# Side-chain changes in an antibody Fv against an anti-sigma factor antagonist

The starting design was an antibody Fv modelled against a largely helical face of an anti-sigma factor antagonist. All structures and outcomes here were computed, and none reflects a measured affinity.

Target: MIITKTTDGTSLTLVLEGRLDTMTAPQLESELRDSIEGIDKLFLDFASLEYISSAGLRILLSTQKIMNKQGSMVIRNANEGVMDIFDITGFADILTIE

Starting design: VH: QVQLVQSGAEVKKPGASVKVSCKASGYGLTDVQMNWMRQAPGQGLEWMGWIAELIDRAKYADKFQGRVTFTLDTSISTAYMELSRLRSDDTAVYYCARREFFSPDKEYWGQGTLVTVSS VL: DVVMTQSPLSLPVTLGQPASISCRSSQSLVNSNGVSRLHWYLQKPGQSPQLLIYKASNRVSGVPDRFSGSGSGTDFTLKISRVEAEDVGVYYCMQDLQSAPTFGQGTKLEIK

Here is the predicted structure of the unmutated complex.
């Protein structure tokens, strides 16, 4: 999975390409651990994200809990398959999705 | 093949509580939405709510909010539904249904549990 | 709540003839990706409900091809091209938009 990071002040954007699954979820977790301190606006761009597993969803949940305390998180450009997963899991009720 | 086995029929008095169990065989409950429905005698299906371990959350239909609680014990692959302050119009067959997050065509229902509420 | 209205509520059919069940929702069932969140269930006598059709038109594996679903938005139809004795029971449409399911009233299919 390719992660492209852009920081602008207290805003952080991560562009994800490929699959967010059991094999790649640690990569995203490490990137967030290194970068999330002091961030009040987190954008996760899913335009090139093909798939998300339960391991990836757990990372989003933990990250949303962090951002509830220090700012906001917005998911962008999720494809139909990823949106179906958000709907059936109930994540659509928790996440801000554009 | 997944099977959901529910606890046996119960007879309760008004004001009591009932707890129905729903045990999944063969598969865990970590990647599923466990739904609860009921069906009064001769009536249609009514959704009561769901619970999902993944997001550590339950959602309840407005009609049951405050009277129903869903729990999961993932170590024994069992879901529970507890309905309190029973009334005679709570007499119904109660169903659990397992909806998989990643296979929208796979949905498994328990055999149903008859709960009879009478004085 | 999204209200689901089925018609007819009682459907007597001669063996081998077609059957058609209508389901209408009080609001559009199309999600942000253009998918209609409408599903069809059959409850055979003495059995639990079983999923037949998901997302308006997709048959569950093992469901005979004489069953078909169509429609989008607010108006949906389940068709059985040739009714067999094993098709008797109560048919329900269900929507699960916003993870808050509601069912139609049911359509009881009987052999005349």
């Amino acid at each position: 999975m390719i992660i492209t990071k852009t920081t602008d002040g207290t805003s952080l954007t991560l562009v994800l390409e490929g699959r967010l699954d059991t094999m790649t979820a640690p990569q995203l977790e490490s990137e967030l651990r290194d970068s999330i301190e002091g961030i009040d606006k987190l954008f996760l761009d899913f335009a090139s994200l093909e798939y998300i597993s339960s391991a990836g969803l757990r990372i989003l949940l933990s990250t949303q809990k962090i951002m509830n305390k220090q700012g906001s998180m917005v998911i962008r450009n999720a494809n139909e398959g990823v949106m179906d997963i958000f709907d059936i899991t109930g994540f659509a009720d928790i996440l801000t999705i554009e | 093949q997944v099977q959901l086995v529910q606890s046996g029929a119960e007879v309760k008095k008004p004001g009591a509580s009932v707890k129905v169990s729903c045990k999944a065989s063969g598969y865990g409950l970590t990647d599923v939405q466990m739904n609860w429905m009921r069906q009064a005698p001769g009536q249609g299906l009514e959704w009561m709510g769901w619970i999902a371990e993944l997001i550590d959350r339950a959602k309840y239909a407005d009609k049951f909010q405050g009277r129903v609680t869903f729990t999961l014990d993932t170590s024994i692959s069992t879901a529970y539904m507890e309905l309190s302050r029973l009334r005679s119009d709570d007499t119904a067959v109660y169903y659990c249904a397992r909806r998989e997050f990643f296979s929208p065509d796979k949905e498994y229902w328990g055999q149903g549990t008859l709960v009879t509420v009478s004085s | 709540d999204v209200v689901m209205t089925q018609s007819p509520l009682s459907l007597p059919v001669t063996l081998g003839q077609p059957a058609s069940i209508s389901c209408r929702s009080s609001q559009s069932l199309v999600n942000s990706n253009g998918v209609s969140r409408l599903h069809w269930y059959l409850q055979k006598p003495g059995q639990s409900p079983q999923l037949l059709i998901y997302k308006a038109s997709n048959r569950v594996s093992g469901v005979p091809d004489r069953f078909s679903g169509s429609g989008s938005g607010t108006d949906f139809t389940l068709k059985i091209s040739r009714v067999e004795a094993e098709d008797v029971g109560v048919y329900y449409c269900m929507q699960d938009l916003q993870s808050a399911p509601t069912f139609g009233q049911g359509t009881k299919l009987e052999i005349k």

Binder residues carry H: (heavy) or L: (light), target residues have no prefix, and numbering is sequential along each chain.

The heavy chain covered a mostly hydrophobic patch, with H:L54 and H:I55 against F91 and H:F101 against I88 and T89. Salt bridges joined H:R57 and H:K59 to D93, H:E53 to R58, and L:K55 to D84. Each round altered the best design so far, called the parent.

## 1. L:V35→Y

The predicted grip of the L:V35→Y variant on the target loosened. In CDR-L1, valine had rested against E80. Tyrosine may have been too bulky there, but the variant could not be placed reliably.

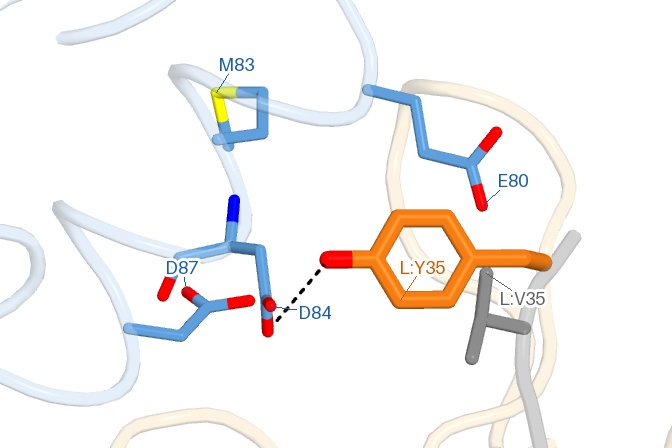
L:V35→Y near E80, M83, D84 and D87, with the old side chain gray, the new one orange and target residues blue. These views use one predicted model apiece and draw its polar contacts as dashes; the text follows the consensus of the predictions, so the two can differ.

## 2. H:R57→Q and L:V35→N

With H:R57→Q and L:V35→N, the Fv was expected to bind more weakly than the parent. Glutamine removed a CDR-H2 charge that had paired with D93, while asparagine made the neighbour of E80 polar. The resulting geometry was uncertain, and neither change could be blamed alone.

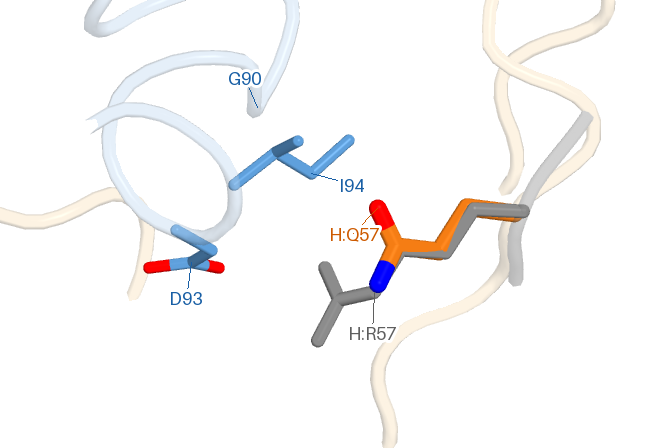
H:R57→Q beside target G90, D93 and I94.

## 3. H:T30→W

Relative to the parent, H:T30→W was predicted to bind worse. The CDR-H1 threonine had only grazed R58. No dependable arrangement emerged for the much larger tryptophan, so the contacts left the decline unexplained.

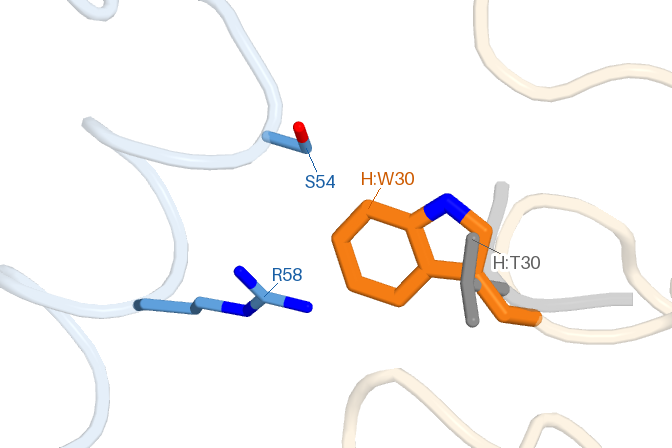
H:T30→W near target S54 and R58.

## 4. H:K59→R

For the H:K59→R variant, computed binding was weaker than the parent's. Lysine had formed a salt bridge from CDR-H2 to D93. Arginine kept the charge, suggesting that shape also mattered, although its own contacts remained unresolved.

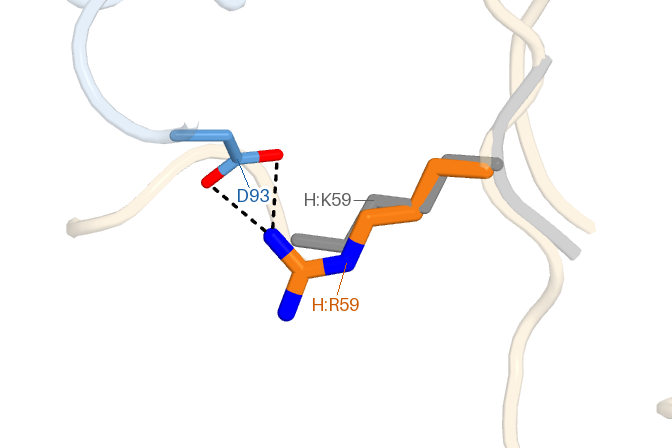
H:K59→R beside target D93.

## 5. H:D31→G

Modelled binding after H:D31→G was stronger, and the variant became the parent. Glycine gave up a CDR-H1 hydrogen bond to S54 and only brushed I88 and T89. However, H:V32 now packed against I88, H:Q33 bonded to I88 backbone to backbone, and H:W50 reached D93. Added flexibility may have let the loop resettle, outweighing losses that included the H:E53 salt bridge to R58.

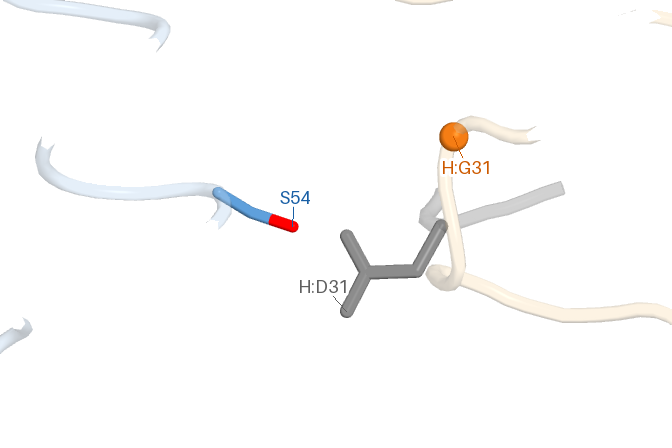
H:D31→G beside target S54.

## 6. L:K55→S

The modelled grip of the L:K55→S variant loosened sharply. This CDR-L2 lysine had paired with both E80 and D84. No trustworthy placement was found, but a short, neutral serine presumably could not replace that attraction.

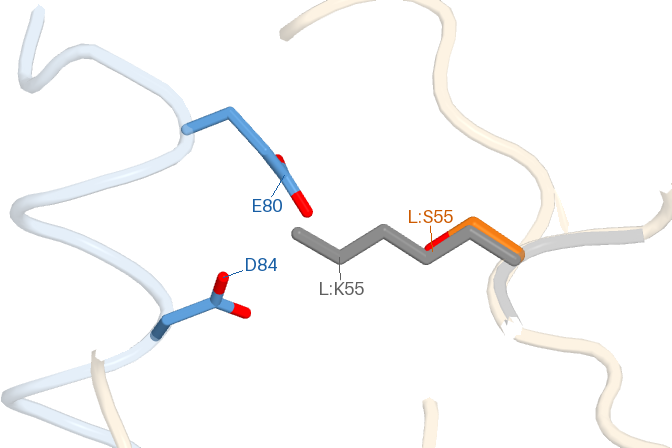
L:K55→S overlaid on the parent's pose, with target E80 and D84.

## 7. H:A52→H

The H:A52→H variant was expected to bind far more weakly than the parent. Alanine in CDR-H2 had lightly touched T89 and G90. A polar ring may not have fitted so close to them, though the model was too uncertain to show this.

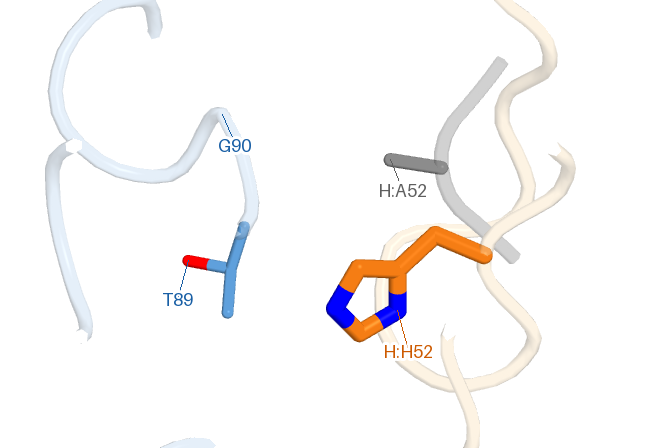
H:A52→H near target T89 and G90.

## 8. L:N33→F

Compared with the parent, L:N33→F was predicted to bind better and was carried forward. The CDR-L1 asparagine had touched N79 and hydrogen-bonded to the A78 backbone, whereas phenylalanine lay across A78, N79, E80 and M83. Broader packing apparently outweighed the loss of that bond, of polar links from L:N31 and L:R37 to E80, and of H:F102 contact with I85.

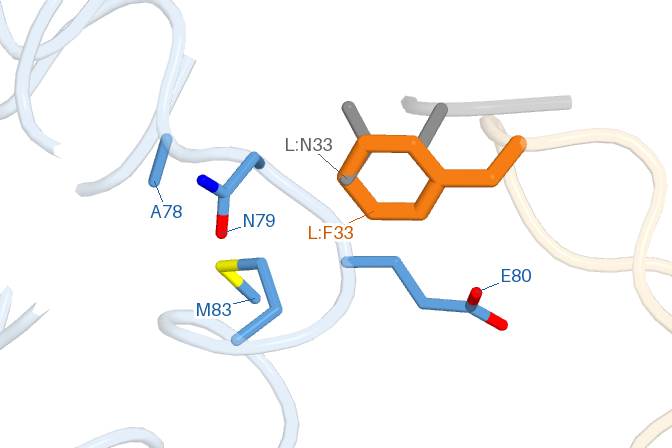
L:N33→F with target A78, N79, E80 and M83.

## 9. L:V35→Y

Assessed again on the new parent, L:V35→Y gave weaker computed binding. Tyrosine leaned on E80 as valine had, so its extra bulk found no new partner. The contacts did not explain the penalty.

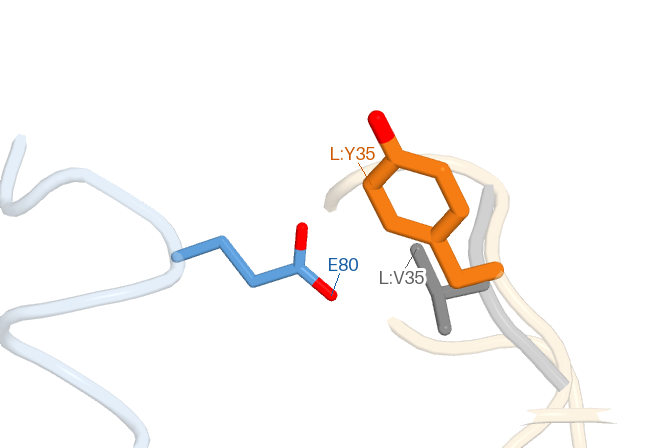
L:V35→Y beside target E80.

## 10. H:L54→Y

Predicted binding after H:L54→Y was far weaker. The CDR-H2 leucine had nestled against L57, R58 and F91. Tyrosine kept F91 and hydrogen-bonded to the T89 backbone, but left L57 and R58. The Fv shifted, rearranging CDR-H1 contacts around D87 and I88, which suggested that the ring did not suit leucine's niche.

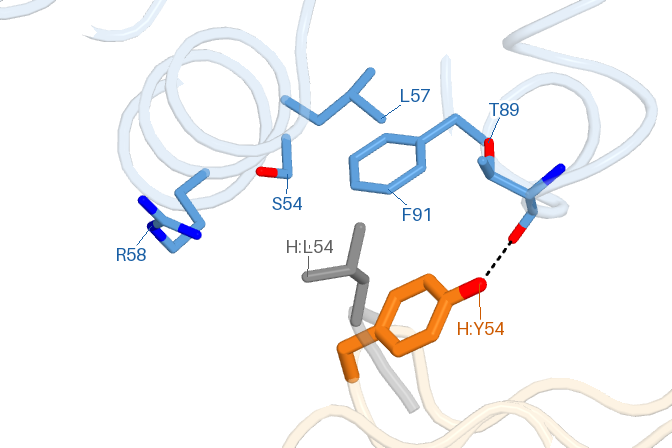
H:L54→Y among target L57, R58, T89 and F91.

## 11. H:I55→F

The computed grip of the H:I55→F variant loosened greatly. Phenylalanine retained the CDR-H2 isoleucine's contacts with G90, F91 and I94 and added L61 and T89. However, H:W50 came away from G90 and D93, so the ring may have gained contact at a neighbour's expense.

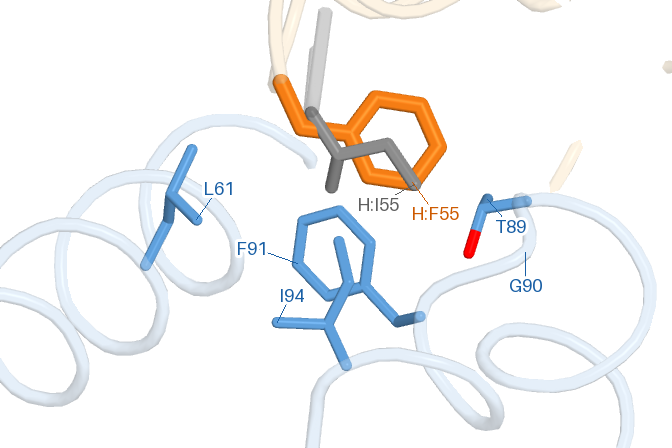
H:I55→F among target L61, T89, G90, F91 and I94.

## 12. H:V32→Y and L:R37→H

The variant with H:V32→Y and L:R37→H was expected to bind much more weakly than the parent. In CDR-H1, valine's packing against I88 dwindled to a glancing touch. In CDR-L1, the shorter, mostly neutral histidine lost arginine's salt bridge to D84. Either loss could have contributed.

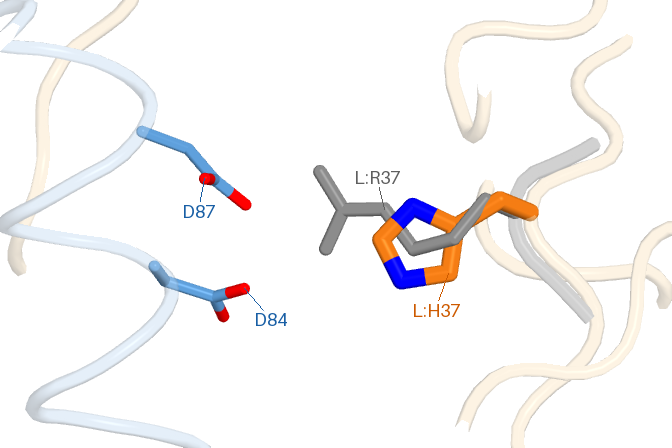
L:R37→H near target D84 and D87.

## 13. H:L54→V and L:K55→H

Relative to the parent, H:L54→V with L:K55→H was predicted to bind far worse. Valine shortened the side chain that had met L57, R58 and F91, and histidine largely removed the charge facing E80 and D84. The complex could not be modelled with confidence, and the two effects were not separated.

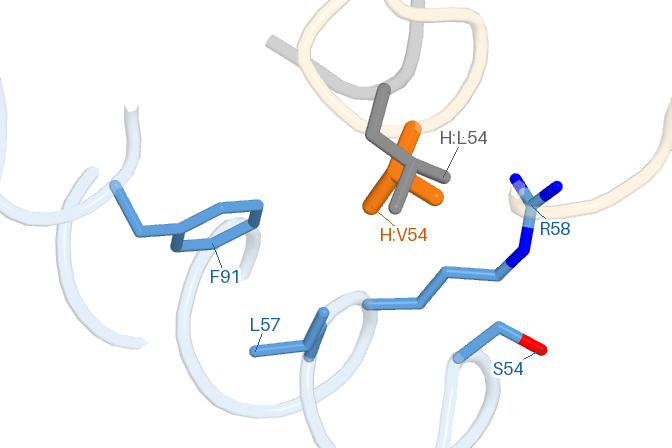
H:L54→V near target S54, L57, R58 and F91.

## 14. L:R37→G

Binding of the L:R37→G variant was computed to be weaker than the parent's. Arginine had paired with D84, whereas glycine made no lasting contact with the target. Losing a positive charge beside this acidic patch was the likely cost.

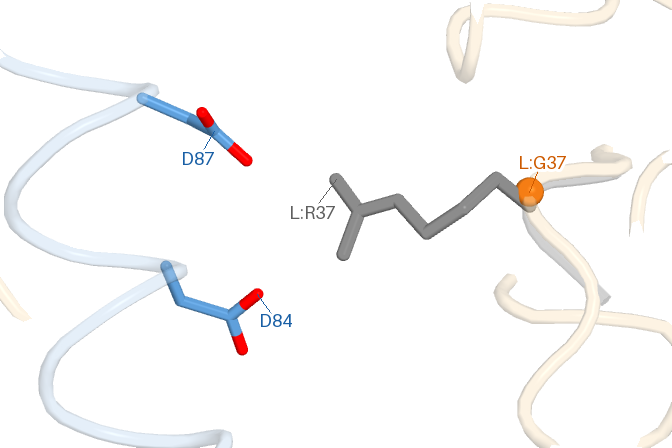
L:R37→G near target D84 and D87.

## 15. L:F33→Y

Predicted binding after L:F33→Y was about the same, and the parent was retained. Tyrosine covered A78, N79, E80 and M83 like phenylalanine and added a hydrogen bond to the A78 backbone. That bond perhaps only repaid the cost of taking the hydroxyl out of water.

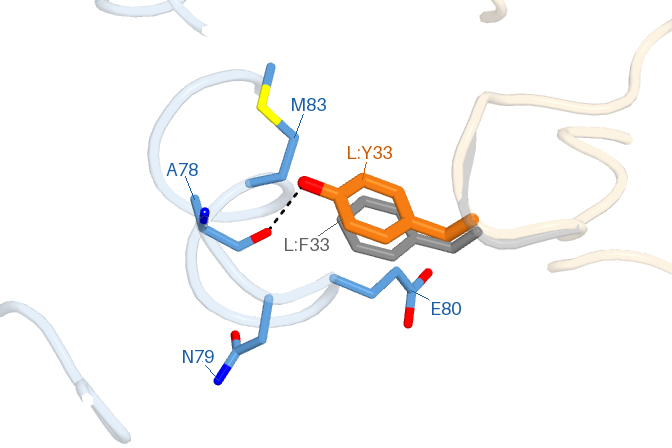
L:F33→Y with target A78, N79, E80 and M83.

## 16. L:K55→R

The predicted grip of the L:K55→R variant loosened drastically. Arginine preserved the salt bridges to E80 and D84, so charge pairing did not explain the drop. H:V32 lost contact with I88 and L:V35 with E80, while H:F101 moved from S53 to I88, hinting that the larger group disturbed packing elsewhere.

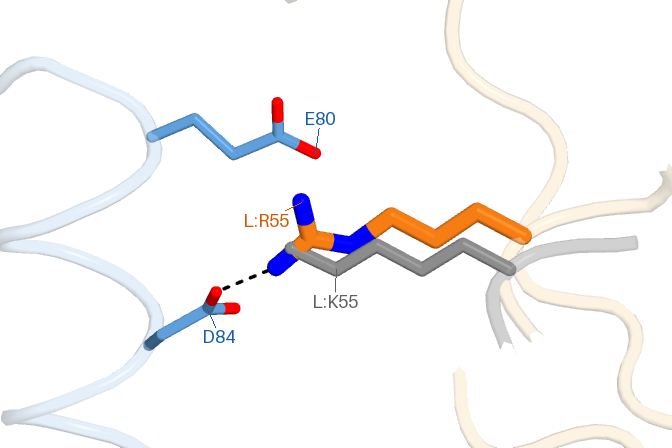
L:K55→R beside target E80 and D84.

## 17. H:G31→D and H:A52→V

With H:G31→D and H:A52→V, the Fv was expected to bind more tightly than the parent, and both changes were kept. Aspartate restored the hydrogen bond to S54, and valine packed against T89, which alanine had only skimmed. H:Q33 resumed its original bond to the I88 backbone, and H:F101 gained contact with I88 as H:V32 lost it. Valine may have filled a small gap, but neither change was tested alone on this parent.

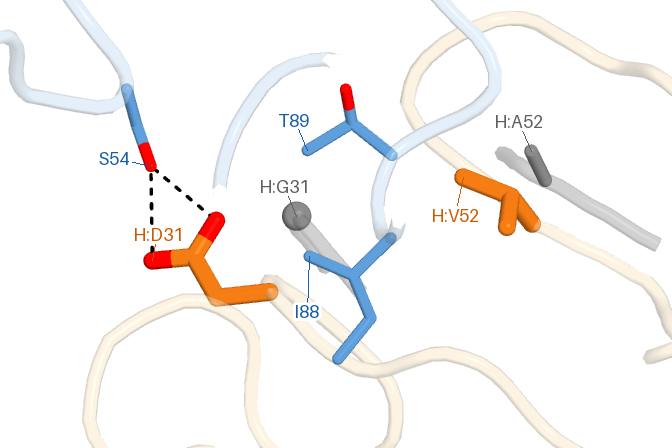
H:A52→V and H:G31→D with target S54, I88 and T89.

## The best design and what the target favors

Round 17 gave the best design, predicted to bind far better than the start. Because H:D31 had returned, it differed only by H:A52→V and L:N33→F.

Final design: VH: QVQLVQSGAEVKKPGASVKVSCKASGYGLTDVQMNWMRQAPGQGLEWMGWIVELIDRAKYADKFQGRVTFTLDTSISTAYMELSRLRSDDTAVYYCARREFFSPDKEYWGQGTLVTVSS VL: DVVMTQSPLSLPVTLGQPASISCRSSQSLVNSFGVSRLHWYLQKPGQSPQLLIYKASNRVSGVPDRFSGSGSGTDFTLKISRVEAEDVGVYYCMQDLQSAPTFGQGTKLEIK

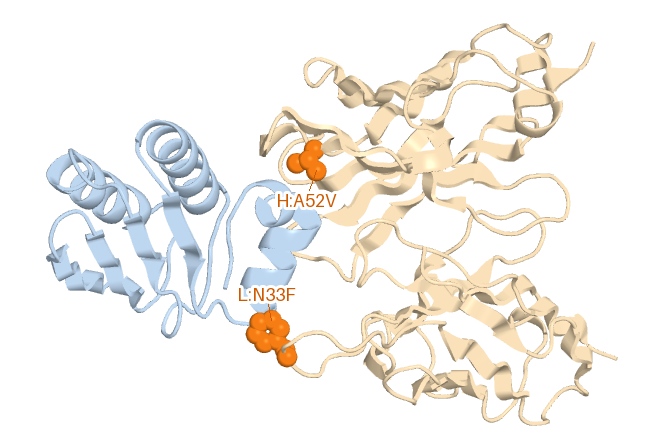
The final complex, with the target pale blue, the binder pale orange and side chains that differ from the start as orange spheres.

On the hydrophobic patch, the predictions favored closely fitted aliphatic side chains: H:V52 against T89, H:L54 against L57, R58 and F91, and H:I55 against G90 and F91. Rings fared poorly at all three positions, even when they added contacts. H:Q33, H:W50, H:R99, H:F101 and H:F102 also lined the interface but were never varied.

Opposite the acidic residues, the predictions favored specific positive side chains: L:K55 for E80 and D84, L:R37 for D84, and H:K59 for D93. They disfavored removing either light-chain charge or replacing either lysine with arginine.

The surface around A78 and M83 suited an aromatic ring, either L:F33 or L:Y33, whereas larger rings in place of L:V35 or H:T30 weakened predicted binding. Both H:G31 and H:D31 appeared in improved designs, so that choice may depend on the surrounding residues.